# Mutating a minibinder against an AAA+ ATPase domain-containing protein

The target is an AAA+ ATPase domain-containing protein from an Ignavibacteria bacterium.

Target sequence: MCSDTIHLILPSTCQICGPTGCGKTEFVVRLIKDQMYEPNPTNIYWCYSEYQPAYERIEKIRTDIEFIHGFPENIVERLDAKNSNLLIIDDLINEIGDSAILAKLFTVISHHRNCAVILIQQNIFPKLKANADVSKNCQYLVVFRNPRKKRELEILARDVCGSDVKFFKQAFDDATQEPYSYLFIDCHGTTPEEYKFRANIFPGEDHVVYIPAKSKN

Starting binder: MRLDKEEIRRLLEKLLEGRPYDVALRLLFQMGEEQLERFLENAEEVLDEEEAEFFVKTVKKAYKKLRRLLEKGFEVRVFDDDGPRVLRR

The two are predicted to dock like this:
């Protein structure tokens, strides 16, 4: 018997973090292809910095994705709350700079505009004024292995696990042993605690759930 | 299956150390839900009232969570100091 698919909630906020070439873009492609959001988005905007050959492959699969070079000033106006929107911000941190828009996307706009927001970046904690608002309001976090960012991983472990940093490191190491693998962290308020740490979340995969032996409850 | 008073006390000690999933895992390998209820009634007879209330509430909660995950087909990996313990159907 295959495991049940656990859908991502729309509207919501998501960060996907990892080095170039780790599988971040392919993860988002799988989210769209396998219809992982509930409800399924009807309007998809993919904002990018530099065009990637992967986008051409995605366009062959889905013709309803609007690829936008840069981060347009009017993007929020285009998010019609009557639709189910998916906004992907692909490696645009440098172009956005210290704008308040990221904080607003994660704190207010996602809900008000019925939008799932996905921020694709290399660092877990970019050096931005909005970083605290983004990380505190992130409902889904996808973390790939990055050998150069061990300090960030320790900070993340304390944020999501509190005192059980050892469990977090064990789960992360287990989830990211293979190329293109990740740890999925479900911090959505409706998600039962036992589903918080997962791997292999897509249909047809052996969906893994990580449970600490120690419990805070 | 019945565990004697000493074994119930060892399980209680693990719960007091904040390790409910270690206890739930052990019980999940030994018994189903009907047997669990009888086991919990036995524990109430062995433990004092306060200890029994804590034991029953904590064990039942953790056991049901693990059982539900397995019934839904998830591969469950529970980590302790020695590494993961893997459950699958």
């Amino acid at each position: 018997m295959c495991s049940d698919t656990i859908h991502l909630i729309l509207p919501s906020t998501c960060q996907i973090c990892g080095p170039t070439g780790c599988g971040k873009t392919e993860f988002v492609v799988r989210l769209i292809k396998d219809q992982m959001y509930e409800p399924n988005p009807t309007n998809i905007y993919w904002c990018y910095s530099e065009y990637q050959p992967a986008y051409e492959r995605i366009e062959k699969i889905r013709t309803d994705i609007e690829f936008i070079h840069g981060f347009p000033e009017n993007i929020v106006e285009r998010l019609d709350a009557k639709n189910s929107n998916l906004l992907i911000i692909d490696d645009l941190i440098n172009e956005i700079g210290d704008s308040a828009i990221l904080a607003k996307l994660f704190t207010v706009i996602s809900h008000h505009r019925n939008c799932a927001v996905i921020l694709i970046q290399q660092n877990i904690f970019p050096k931005l004024k909005a970083n605290a608002d983004v990380s505190k309001n992130c409902q889904y976090l996808v973390v790939f292995r990055n050998p150069r960012k061990k300090r960030e991983l320790e900070i993340l472990a304390r944020d999501v696990c509190g005192s059980d940093v050892k469990f977090f490191k064990q789960a992360f190491d287990d989830a990211t042993q293979e190329p293109y693998s990740y740890l999925f962290i479900d911090c959505h308020g409706t998600t039962p605690e036992e589903y918080k740490f997962r791997a292999n979340i897509f249909p047809g995969e052996d969906h893994v759930v990580y449970i600490p032996a120690k419990s805070k409850n | 299956m019945r565990l004697d008073k000493e074994e119930i006390r060892r399980l209680l000690e693990k719960l007091l150390e904040g390790r409910p999933y270690d206890v739930a895992l052990r019980l999940l390998f030994q018994m189903g839900e009907e047997q669990l209820e009888r086991f919990l009634e036995n524990a109430e007879e062995v433990l004092d009232e306060e200890e029994a209330e804590f034991f029953v509430k904590t064990v039942k909660k953790a056991y049901k969570k693990l059982r539900r995950l397995l019934e839904k087909g998830f591969e469950v990996r529970v980590f302790d100091d020695d590494g993961p313990r893997v459950l699958r159907r």

All structures and changes in binding described here are predictions, not measurements.

## 1. K61Q

K61Q ranks about level with the starting design, which remains the baseline. Position 61 is in binder helix 4, and neither lysine nor glutamine keeps a contact with the target, so this charge appears to matter little.

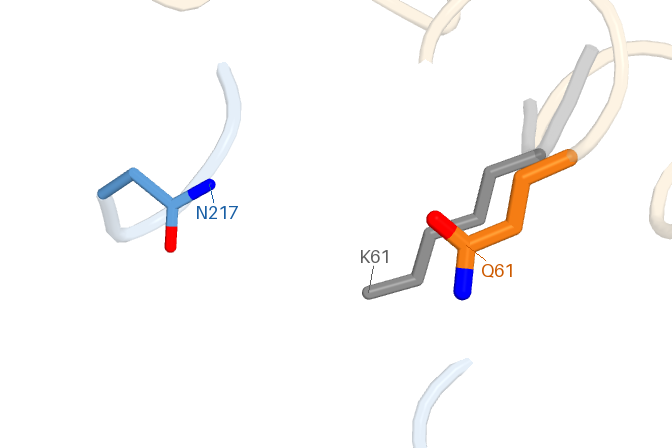
K61Q, with the old side chain in gray, the new one in orange and target N217 in blue. In every panel, a dashed line is a polar contact in that particular model; the discussion ignores those that don't recur across predictions.

## 2. G73H+E75W

Predicted affinity is far lower with G73H+E75W, and the pair is dropped. Binder G73 lies in the loop before strand 1, grazing target S3. In that strand, E75 rests against target V208 and forms backbone hydrogen bonds with H207 and V209. The mutant cannot be placed reliably on the target. The loop may need glycine's flexibility, or tryptophan may crowd the paired strands.

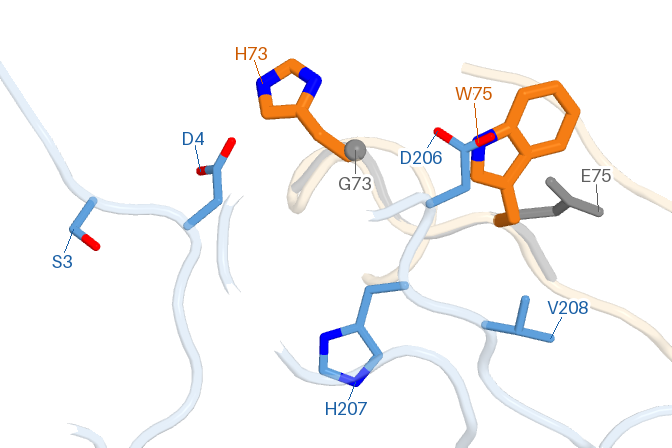
G73H and E75W with target S3, D4, D206, H207 and V208.

## 3. L66D+D81A

L66D+D81A is a much poorer predicted binder, with no dependable docking, so the baseline stays. D81A removes a binder loop's salt bridge to target K166. Binder L66 only brushes target I211, but replacing a hydrophobic residue with aspartate could destabilize helix 4. Either mutation could be responsible.

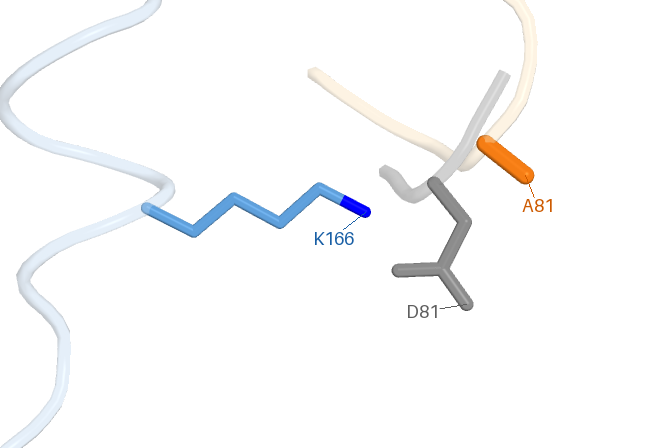
D81A with target K166.

## 4. G18M+K65R+E75V+R77Y

G18M+K65R+E75V+R77Y ranks far lower and is discarded. In the baseline, binder loop residue G18 makes a backbone hydrogen bond with target S215, while K65 and R77 form salt bridges to target E194 and D174, respectively. Binder E75 and R77 also pair with the target's strand. Tyrosine cannot replace the charge of R77, which may contribute, but the mutant's placement is too uncertain to show what fails.

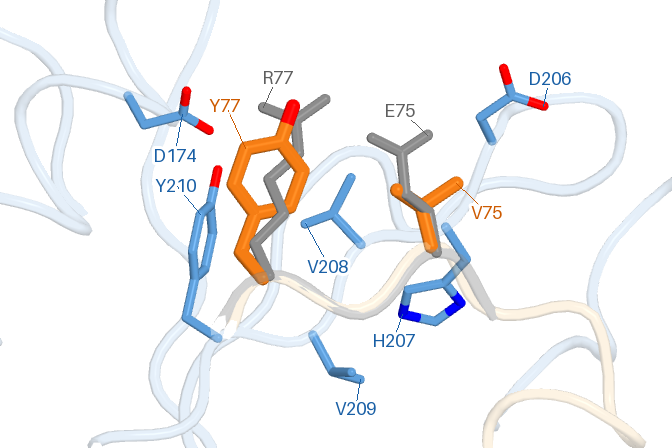
R77Y and E75V with target D174 and D206 through Y210.

## 5. L70P

L70P is expected to be a much weaker binder and is not kept. Binder L70 has no lasting contact with the target, yet the mutant loses a well-defined binding mode. Proline lacks the backbone NH that a helix needs, so it probably distorts helix 4 right beside L69, which does touch the target.

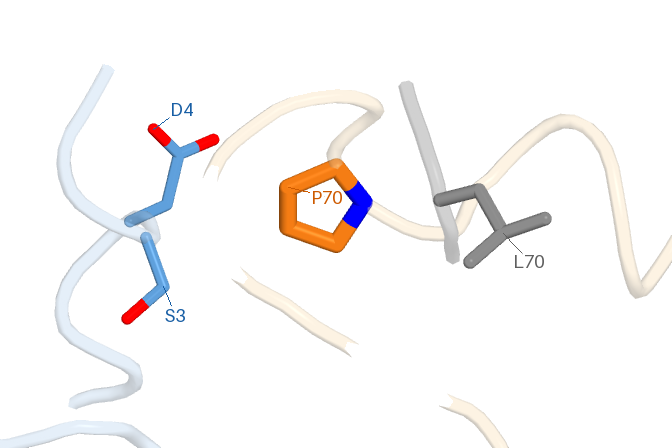
L70P laid onto the baseline's pose, with target S3 and D4.

## 6. G73P

With G73P, predicted affinity is far lower, and the baseline holds. Binder G73 hardly meets target S3, but the proline mutant has no reliable fit. Glycine permits backbone angles that proline cannot adopt, and the turn from helix 4 into strand 1 may depend on them. That would also fit mutant 2.

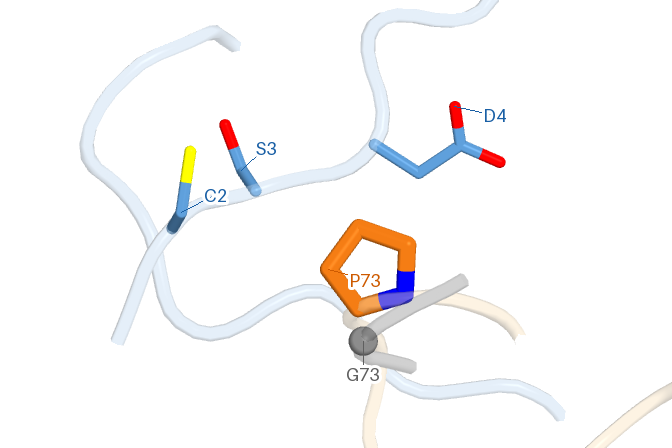
G73P with target C2, S3 and D4.

## 7. F54R+K61Q+E75Q+V78I

F54R+K61Q+E75Q+V78I ranks higher, and all four mutations enter the baseline. Binder E75 sits near the negatively charged target D206. Glutamine removes that repulsion while preserving the backbone bonds to target H207 and V209 and the contact with V208.

Binder I78 touches target A213 as valine does, and helix 4 positions 54 and 61 have no persistent target contact before or after. Charge relief is a plausible explanation, although E75Q is not tested alone.

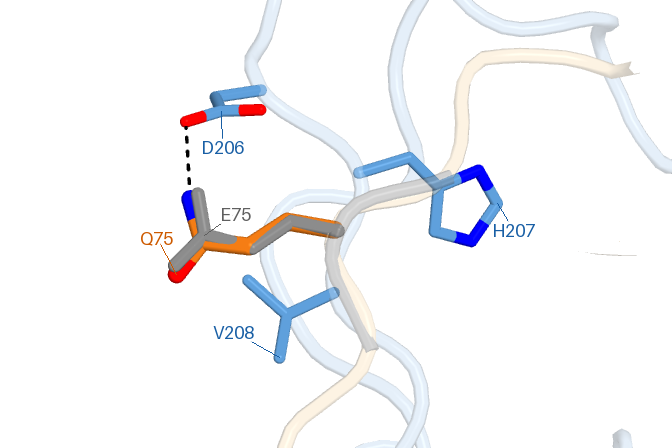
E75Q with target D206, H207 and V208.

## 8. Y21W+K72Y+I78Y+F79S

Y21W+K72Y+I78Y+F79S is a far poorer predicted binder than the new baseline and is set aside. Binder F79 covers a patch formed by target F167, Q170, A171, D174 and Y210, which small, polar serine is unlikely to fill. The other mutations put large aromatics where binder Y21, K72 and I78 meet target I211, D4 and A213, respectively. Without a trustworthy complex, both lost packing and crowding remain possible.

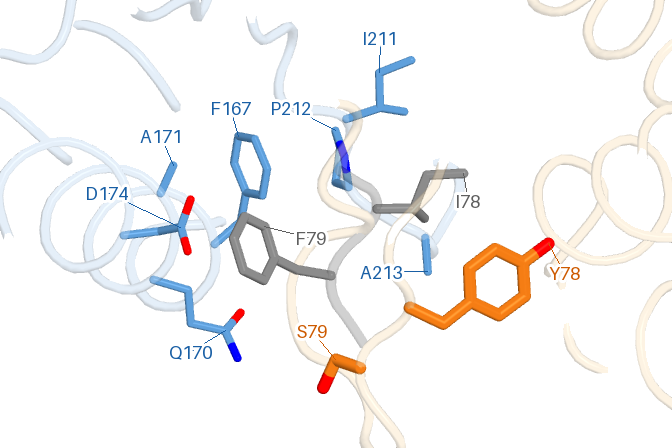
F79S and I78Y laid onto the baseline's pose, with target F167, Q170, A171, D174 and I211 through A213.

## 9. R77V+I78M

R77V+I78M ranks lower and is not carried forward. In binder strand 1, V77 retains the backbone bonds to target V209 and I211 and still touches V208 and Y210, but loses the salt bridge to D174. Meanwhile, binder M78 contacts target I211 instead of A213. The missing charge pair is a likely cost, though the methionine may also contribute.

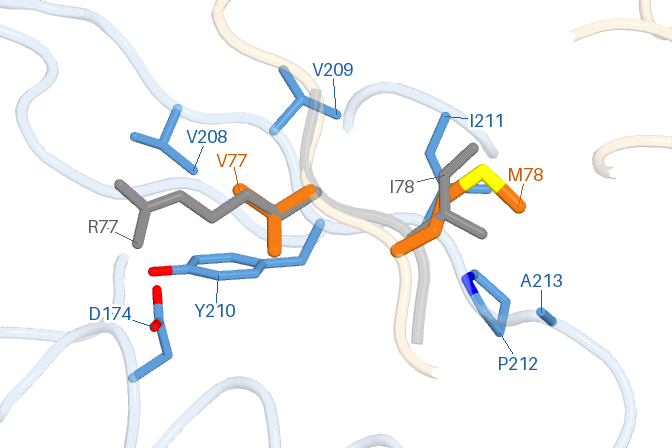
R77V and I78M with target D174 and V208 through A213.

## 10. R19K+L66F

Predicted affinity is lower for R19K+L66F, so the baseline is unchanged. Binder loop residue R19 lies near the like-charged target K214, whereas K19 has no sustained contact. In helix 4, F66 presses against target I211, which leucine only skims. Both changes look helpful, so the contacts do not explain the result.

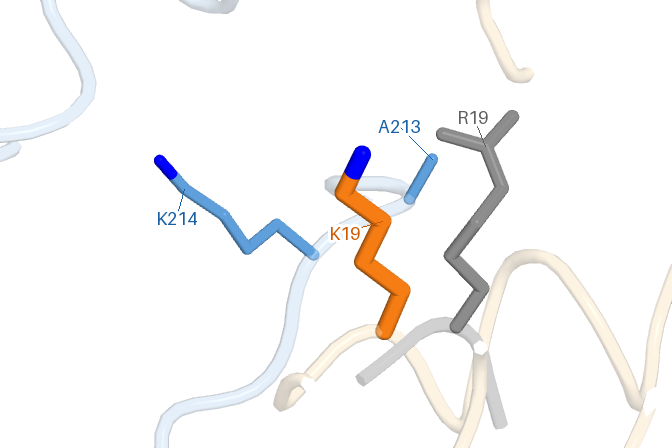
R19K with target A213 and K214.

## 11. L11N+P20A+K65I+R77K

L11N+P20A+K65I+R77K leaves predicted affinity about the same and is not adopted. Binder K77 preserves arginine's contacts, including the salt bridge to target D174. Alongside mutant 9, this suggests that a long, positive side chain is what matters here.

Elsewhere in the binder, I65 still touches target E194, A20 has a lighter contact with target S215 than proline does, and position 11 in helix 1 stays out of the interface. Opposing effects could be cancelling out.

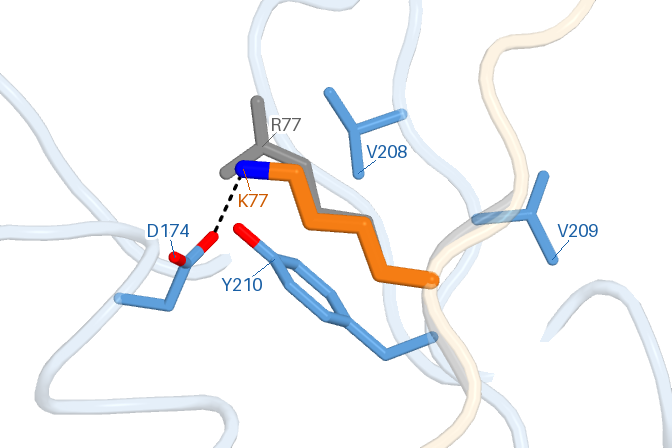
R77K with target D174, V208, V209 and Y210.

## 12. F79L

F79L is expected to be a much stronger binder and becomes the baseline. As a single mutation, it earns the credit itself. In binder strand 1, leucine keeps the contacts with target F167, Q170, A171 and Y210, as well as the backbone bonds to I211 and A213.

Only its contact with target D174 disappears. Leucine may fit better between the target's helix and strand, staying hydrophobic without pushing a ring against the aspartate that pairs with binder R77.

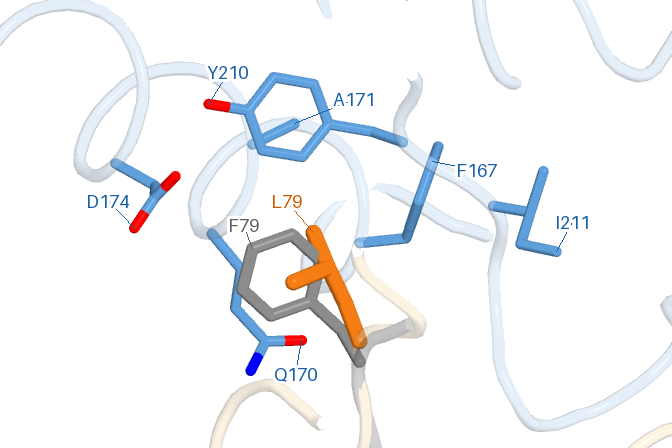
F79L with target F167, Q170, A171, D174, Y210 and I211.

## 13. L69M+F74S

L69M+F74S is a poorer predicted binder and is dropped. Binder M69 keeps leucine's contacts with target E194, Y195 and V209. In the adjoining loop, F74 nestles against target I6, Y195, H207 and V209, while serine offers just a hydrogen bond to H207. Target D206 also loses a hydrogen bond from binder Q75 and a salt bridge from binder R88. Losing the ring's hydrophobic packing seems the likelier cause.

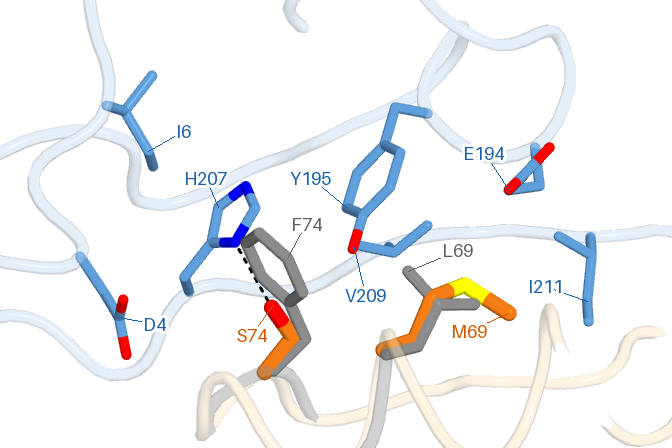
F74S and L69M with target I6, E194, Y195, H207 and V209.

## 14. K65I+L69M

Predicted affinity is higher with K65I+L69M, and both mutations join the baseline. These helix 4 positions keep their partners: binder I65 touches target E194, and M69 lies against target E194, Y195 and V209. Binder F74 gains a contact with target D4.

Subtle repacking may account for the gain, but neither mutation is isolated. Since M69 is tolerated here, F74S looks more likely to be the liability in mutant 13.

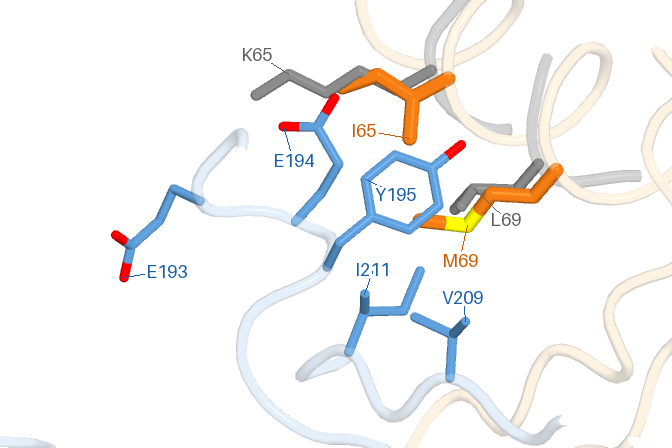
L69M and K65I with target E193, E194, Y195, V209 and I211.

## 15. P20T+F74R

P20T+F74R ranks far lower and is rejected, with no convincing placement on the target. Binder P20, in helix 2, only grazes target A213 and S215, whereas F74 sits among target S3, D4, I6, Y195, H207 and V209. Arginine probably suits this partly hydrophobic site poorly, echoing the serine mutant, although P20T may share the blame.

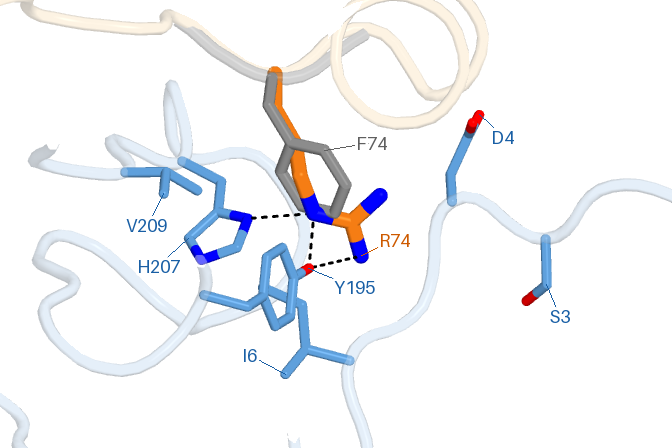
F74R with target S3, D4, I6, Y195, H207 and V209.

## The final design and what this target wants

The best design is mutant 14, which carries F54R+K61Q+K65I+L69M+E75Q+V78I+F79L relative to the start. It ranks far higher than the starting binder, and its interface is predicted with confidence.

Final binder: MRLDKEEIRRLLEKLLEGRPYDVALRLLFQMGEEQLERFLENAEEVLDEEEAERFVKTVKQAYKILRRMLEKGFQVRILDDDGPRVLRR

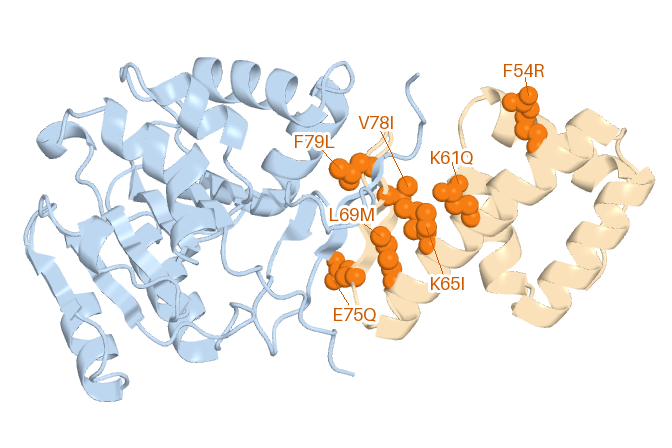
The final complex, with the target in pale blue, the binder in pale orange and side chains that differ from the start as orange spheres.

The predictions favor a binder strand, positions 75 to 79, whose backbone pairs with target H207, V209, I211 and A213. The clearest side-chain preference is leucine over phenylalanine at binder position 79, facing target F167, A171 and Y210. Combined mutants also point to arginine or lysine at 77 for target D174, and to neutral glutamine at 75 near target D206.

Around that strand, the favored binder keeps an aromatic F74 against target I6, Y195 and V209, with hydrophobic I65 and M69 along the target surface around E194. It also retains an acidic D81 that pairs with target K166 and K214.

The predictions argue against proline at binder positions 70 and 73, where backbone shape appears to matter despite little target contact. With less certainty, because the mutations come in groups, they also disfavor serine or arginine at 74, serine at 79, an uncharged residue at 77, and aspartate or phenylalanine at 66.